Tuning a minibinder for a bacterial iron-sulfur cluster assembly accessory protein

The target is a bacterial iron-sulfur cluster assembly accessory protein, or possibly one domain of it.

Target sequence: MINITDRAIEEFKRILAENNKEGSGIRIFFAGSSCCGGSYRLGIVEEGETEDKVIEKDGLKIFIDPSLYEDLSEATIDYDEGFFIETK

Starting binder: QLLLGGMSREKLYDLLFKRLKKTKRFKDIPDAEITRIIDEDVFEEGYSEDEPLFLNRPVRVNGEEVNFIVYFKSPKELLAQQ

All structures and binding effects here are computed, not measured in a laboratory.

Q: What do the binder changes R60->P and F68->Y do? R60 has no steady target contact, while F68, on the binder's second strand, packs against target E81, G82 and F84.

A: The pair is predicted to be beneficial and becomes the running best. Y68 keeps the packing and adds a hydrogen bond to the target's E81 backbone. Its hydroxyl may explain the gain, though P60, still away from the target, could also contribute.

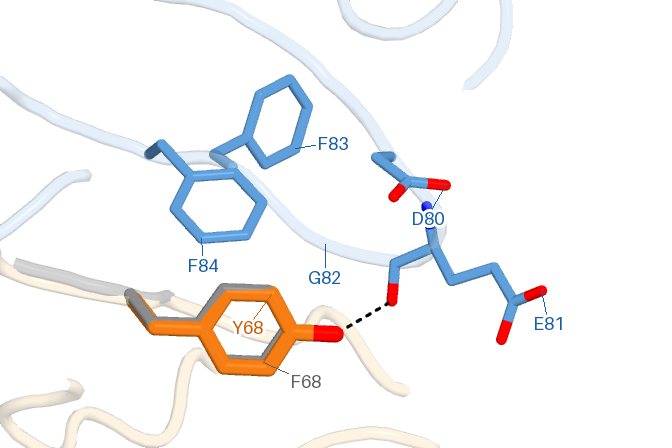
F68->Y beside target E81, G82 and F84, with the old side chain gray, the new one orange and the target blue. In every panel, a dashed line is a polar contact in that particular model; only those that persist from model to model count as bonds in the text.

Q: How about N56->H with E64->D? N56, on the first strand, hydrogen-bonds to target S39 and the Y40 backbone and rests against R41. E64, on the second, grazes target K88.

A: The calculation strongly disfavors them and finds no reliable pose. A histidine ring may be unable to reproduce the small amide's hydrogen bonds.

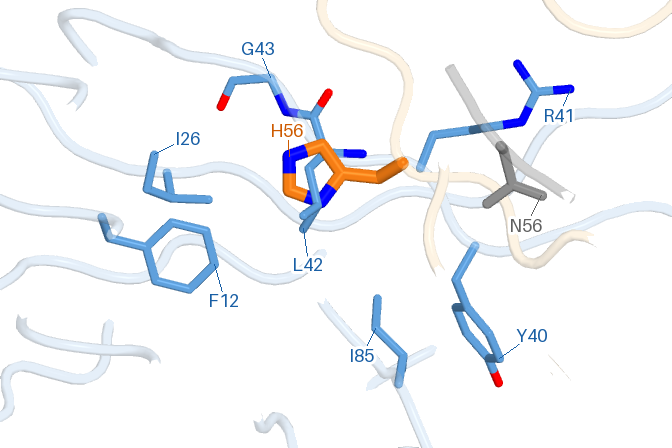
N56->H, overlaid on the earlier pose, near target Y40, R41 and L42.

Q: What if F54->Y accompanies E64->P? F54, on the first strand, lies against target L42, G43 and I44, and E64 only brushes K88.

A: This ranks far worse, with no dependable pose. The hydroxyl may not suit a nonpolar patch, and proline can disrupt a strand.

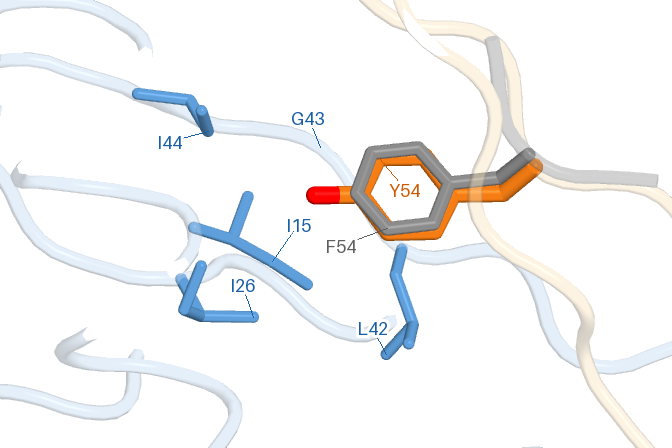
F54->Y near target L42, G43 and I44.

Q: What comes of E45->N and V59->L? E45, in the second helix, has no steady contact in the running best. V59, on the first strand, packs against target F84.

A: The changes are predicted to be neutral and are not kept. N45 grazes target R41, and L59 still meets F84. Y68 gains a hydrogen bond to target G82, but V61 and V66 leave F84 and N56 loses its bond to target S39, so the effects may cancel.

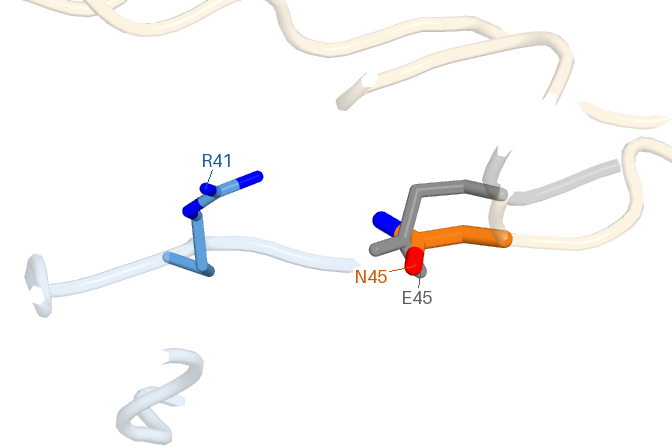
E45->N near target R41.

Q: And Y68->W with Y71->E? Y68 bonds to the target's E81 backbone and covers G82 and F84. Y71, on the same strand, packs against target helix residues I15 and E18 and hydrogen-bonds to E18 and N19.

A: The result is a much poorer predicted binder with no convincing pose. Tryptophan may be too bulky, and E71 would put a negative charge beside the target's acidic E18.

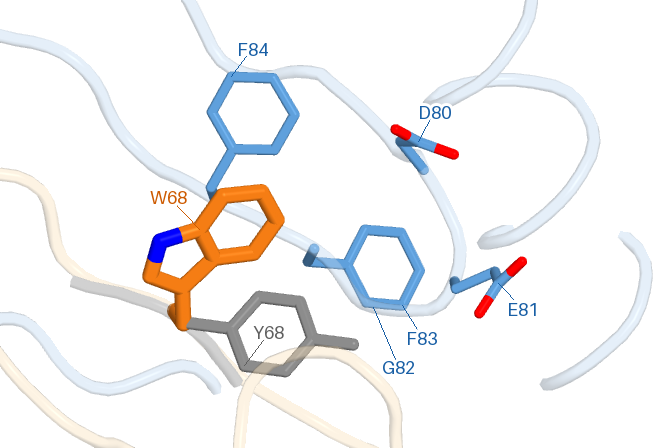
Y68->W near target E81, G82 and F84.

Q: How do F54->L and I69->M fare? Both old residues touch target L42. I69, on the second strand, also packs against target I85 and forms a backbone hydrogen bond with F83.

A: They rank far worse, and the pose is uncertain. Both replacements are hydrophobic, which suggests that shape matters here too.

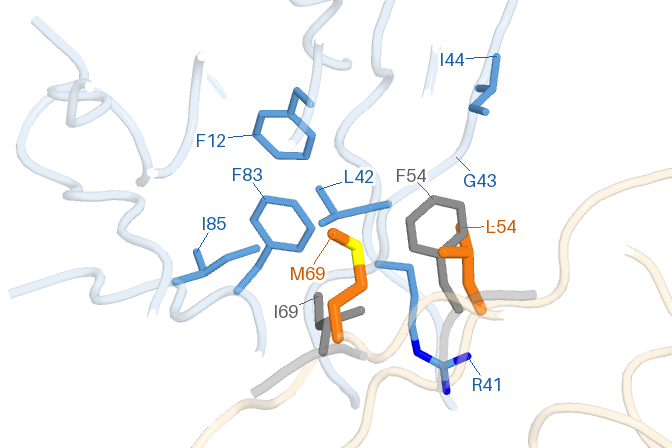
I69->M and F54->L, overlaid on the earlier pose, near target L42, F83 and I85.

Q: What happens with N67->E and Y71->N? N67, on the second strand, touches target S39 and Y40 and bonds to the Y40 and I85 backbones. Y71 spans target I15, E18 and N19.

A: The variant is predicted to bind more weakly. E67 keeps Y40 packing and the I85 bond but drops the Y40 bond, while N71 touches only I15. Asparagine is probably too short to replace tyrosine's hydrogen bonds.

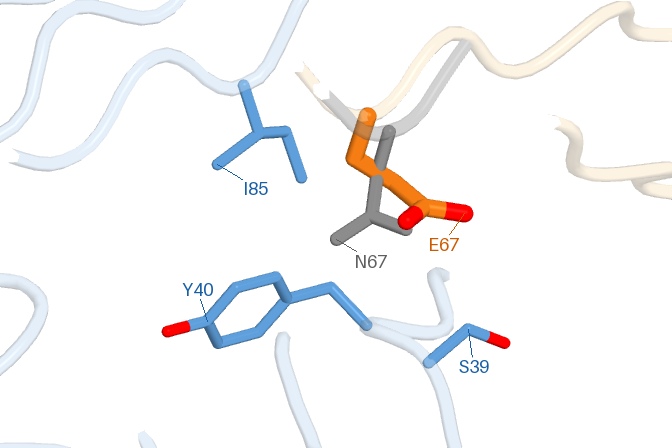
N67->E near target S39, Y40 and I85.

Q: Suppose F54->Y is paired with E77->R? F54 covers target L42 to I44, and E77, in the third helix, skims target N19.

A: The pair is predicted to be strongly deleterious. Y54 bonds to the L42 backbone but no longer packs on G43 or I44, and R77 still only skims N19. N67 also loses its bond to target Y40. Two poor results with Y54 suggest that its hydroxyl displaces the ring.

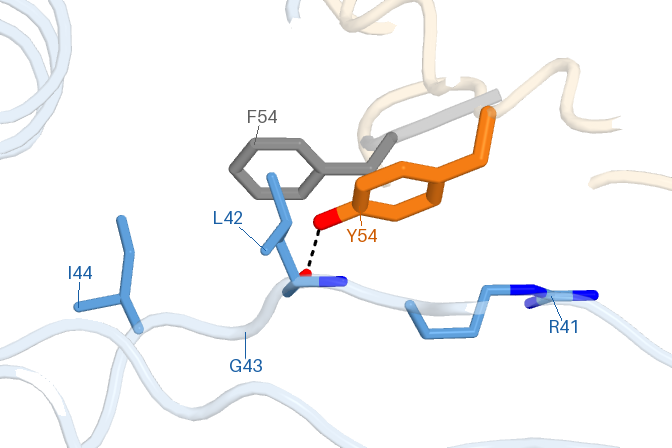
F54->Y near target R41, L42, G43 and I44.

Q: What about P52->A, F54->D and I69->G? P52, in a loop, rests on target N19, while F54 and I69 share target L42.

A: These rank far worse, and no credible pose emerges. Swapping two hydrophobic side chains for a charge and a gap probably strips the cover from L42.

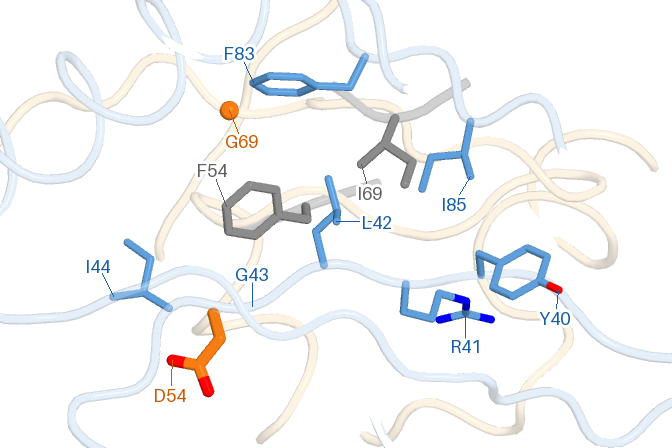
I69->G and F54->D, overlaid on the earlier pose, near target L42, I44 and I85.

Q: How does the binder take R25->K and E64->M? R25, in a loop, leans on target F84, and E64 lightly touches K88.

A: The calculation disfavors the pair. K25 still meets F84, and M64 has no steady contact. Y68 gains bonds to the target's D80 and G82 backbones, but V59 and V61 come off F84 and N56 loses its bond to target S39, which may cost more.

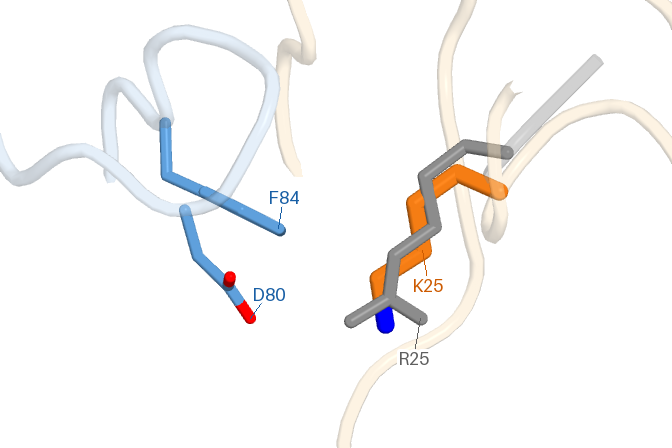
R25->K near target D80 and F84.

Q: What follows from N67->L, Y68->W and K73->L? N67 bonds to target Y40 and I85, and Y68 to E81. K73, in a loop, forms a salt bridge with target E18.

A: Predicted binding is much weaker. L67 only packs on Y40, W68 lies against target F84 and E86, and L73 just grazes target I15. Losing so many polar links, including a backbone bond between strands, is the likely cause.

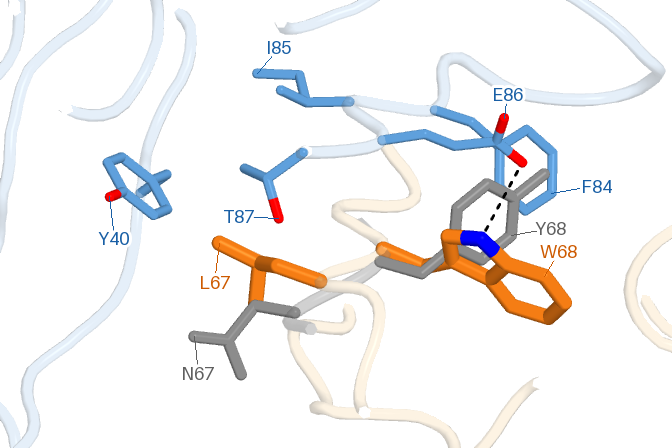
Y68->W and N67->L near target Y40, F84 and E86, with the old binder overlaid on the new pose.

Q: And V59->I with K73->F? V59 packs against target F84, while K73 pairs with E18.

A: This is a far poorer predicted binder. The pose shifts, I59 has no steady contact, and F73 only brushes target E11 and R14. Y71 also loses its bond to E18, so the lysine's charge may help position this end of the binder.

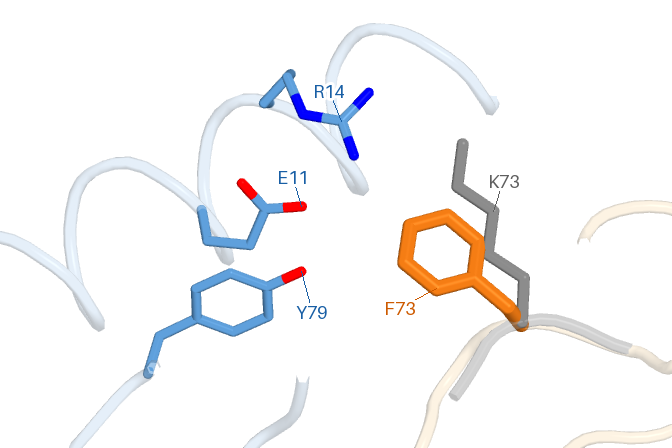
K73->F near target E11 and R14, with the old binder overlaid on the new pose.

Q: What do R25->K and Y68->I do together? Both old residues touch target F84, and Y68 also reaches E81 and G82.

A: They are strongly disfavored by the calculation, which settles on no trustworthy pose. K25 kept a pose earlier, so suspicion falls on isoleucine, which lacks both ring and hydroxyl.

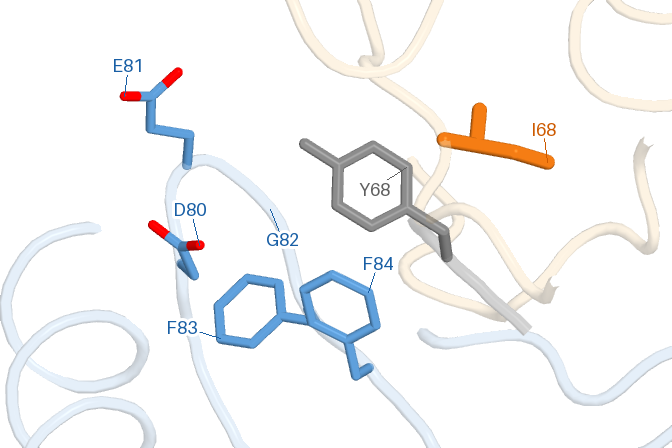
Y68->I, overlaid on the earlier pose, near target E81, G82 and F84.

Q: How about P52->T, Y68->W and Y71->D? P52 and Y71 contact the target helix around N19, and Y68 the loop at E81.

A: The trio ranks far worse, without a reliable pose. Removing both tyrosines probably loosens two separate anchors, and D71 may repel target E18.

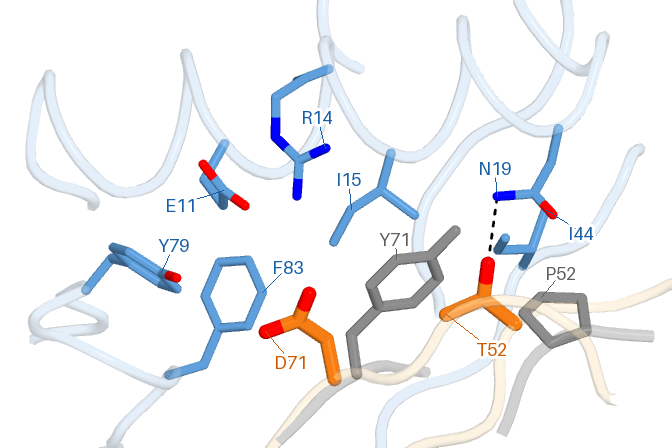
Y71->D and P52->T near target R14, I15 and N19.

Q: What comes of K24->D and Y71->H? K24, in a loop, forms a salt bridge with target D80 and touches E81. Y71 bonds to target E18 and N19.

A: The predicted effect is strongly deleterious. D24 sits near the like-charged E81, and H71 keeps only its packing on target I15. Repulsion and lost hydrogen bonds plausibly add up.

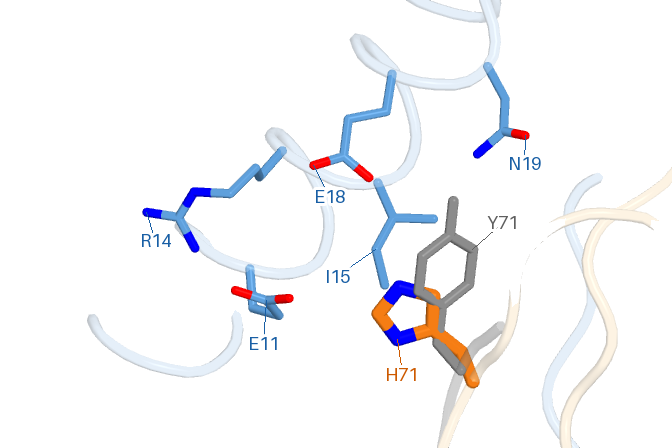
Y71->H near target I15, E18 and N19.

Q: What happens with T23->L, E64->R and N67->E? T23, in a loop, has no steady contact, E64 grazes target K88, and N67 bonds to target Y40 and I85.

A: The variant is predicted to bind more tightly and becomes the running best. L23 packs against target E81, K24 gains a backbone hydrogen bond to it, and Y68 trades E81 for bonds to the target's D80 and G82 backbones. R64 shows no steady contact here, and E67 keeps the I85 bond but not the Y40 one. A closer grip on the acidic loop may be responsible, though no change is isolated. Since E67 is tolerated here, N71 looks the likelier problem in their earlier pairing.

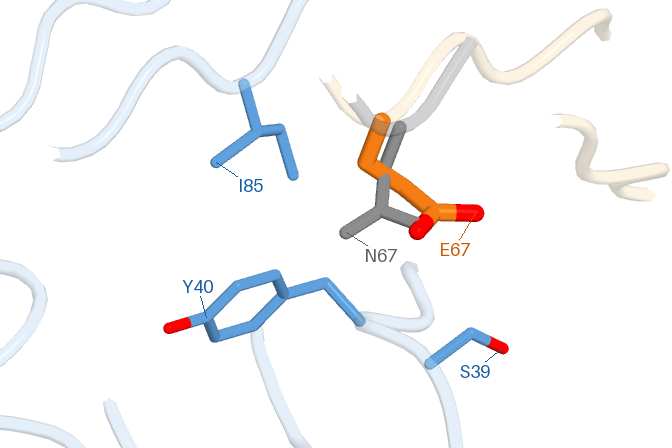
N67->E beside target S39, Y40 and I85.

Q: What about E45->A and P58->R? In this running best, E45 forms a salt bridge with target R41. P58, on the first strand, has no steady contact.

A: The calculation favors the pair, which is carried forward as the running best. A45 gives up the salt bridge, R58 grazes target G38, and E67 gains a bond to the target's Y40 backbone. Removing proline may let the strand settle better, but the contacts do not clearly explain the gain.

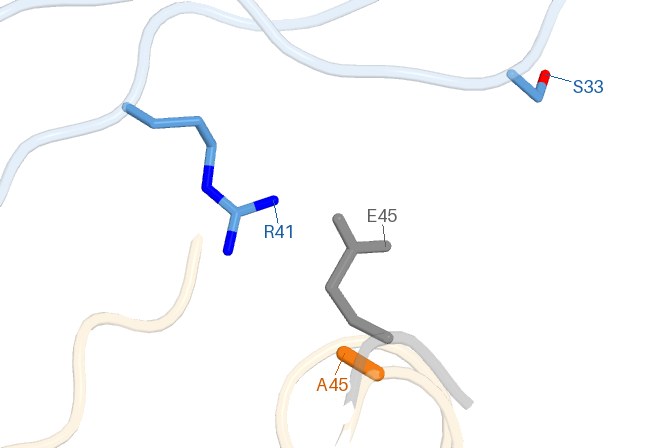
E45->A near target S33 and R41.

Q: How do R64->K and Y68->Q fare? R64 now bonds to the target's T87 backbone. Y68 bonds to the D80 and G82 backbones and packs against G82 and F84.

A: They rank far worse. K64 keeps the T87 bond. Q68 touches F84 and bonds to the E81 backbone, but loses D80 and G82, while E67 loses its bond to target Y40. A flexible amide probably cannot stand in for the ring.

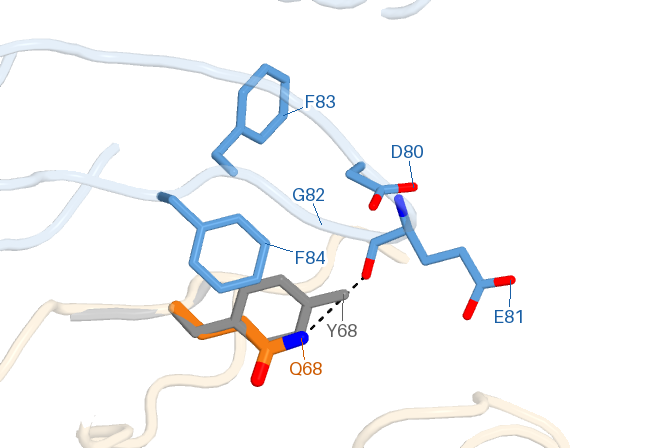
Y68->Q near target D80, E81, G82 and F84.

The best design overall carries T23->L, E45->A, P58->R, R60->P, E64->R, N67->E and F68->Y. It ranks far better than the start and has a confidently predicted interface.

Final binder: QLLLGGMSREKLYDLLFKRLKKLKRFKDIPDAEITRIIDEDVFEAGYSEDEPLFLNRRVPVNGREVEYIVYFKSPKELLAQQ

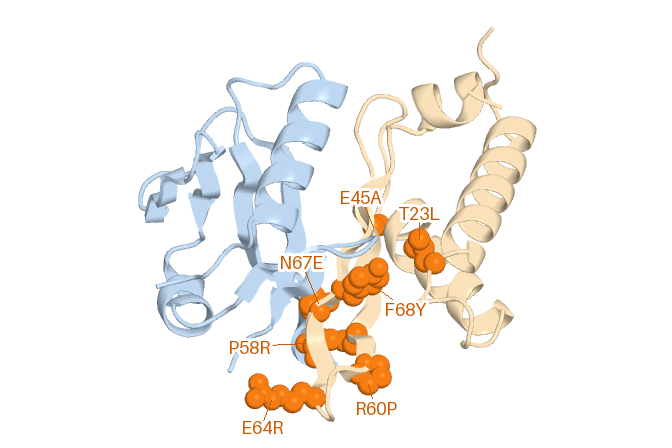
The final complex, with the target pale blue, the binder pale orange and the changed side chains as orange spheres.

For this target, the predictions favor a binder strand that pairs with target F83 and I85 through the backbones of binder residues 69 and 67. Beside it, they favor hydrophobic F54 and I69 over target L42, valines at 59, 61 and 66 around target F84, and hydrogen bonds from N56 and N67 or E67 to the target's Y40 backbone.

On either flank, they favor a tyrosine that both packs and hydrogen-bonds: Y68 at the target's D80 to G82 loop, and Y71 at its helix. Positive binder residues suit the acidic patches, with K24 and R25 facing target D80 and K73 facing E18. Binder L23 adds packing on target E81, while the salt bridge from binder position 45 appears dispensable.

Every trial came with several changes, so individual effects remain inferences. Still, the predictions argue against replacing F54, I69 or Y71, against tryptophan or nonaromatic residues at 68, against acids at 24 or 71, and against hydrophobic residues in place of K73.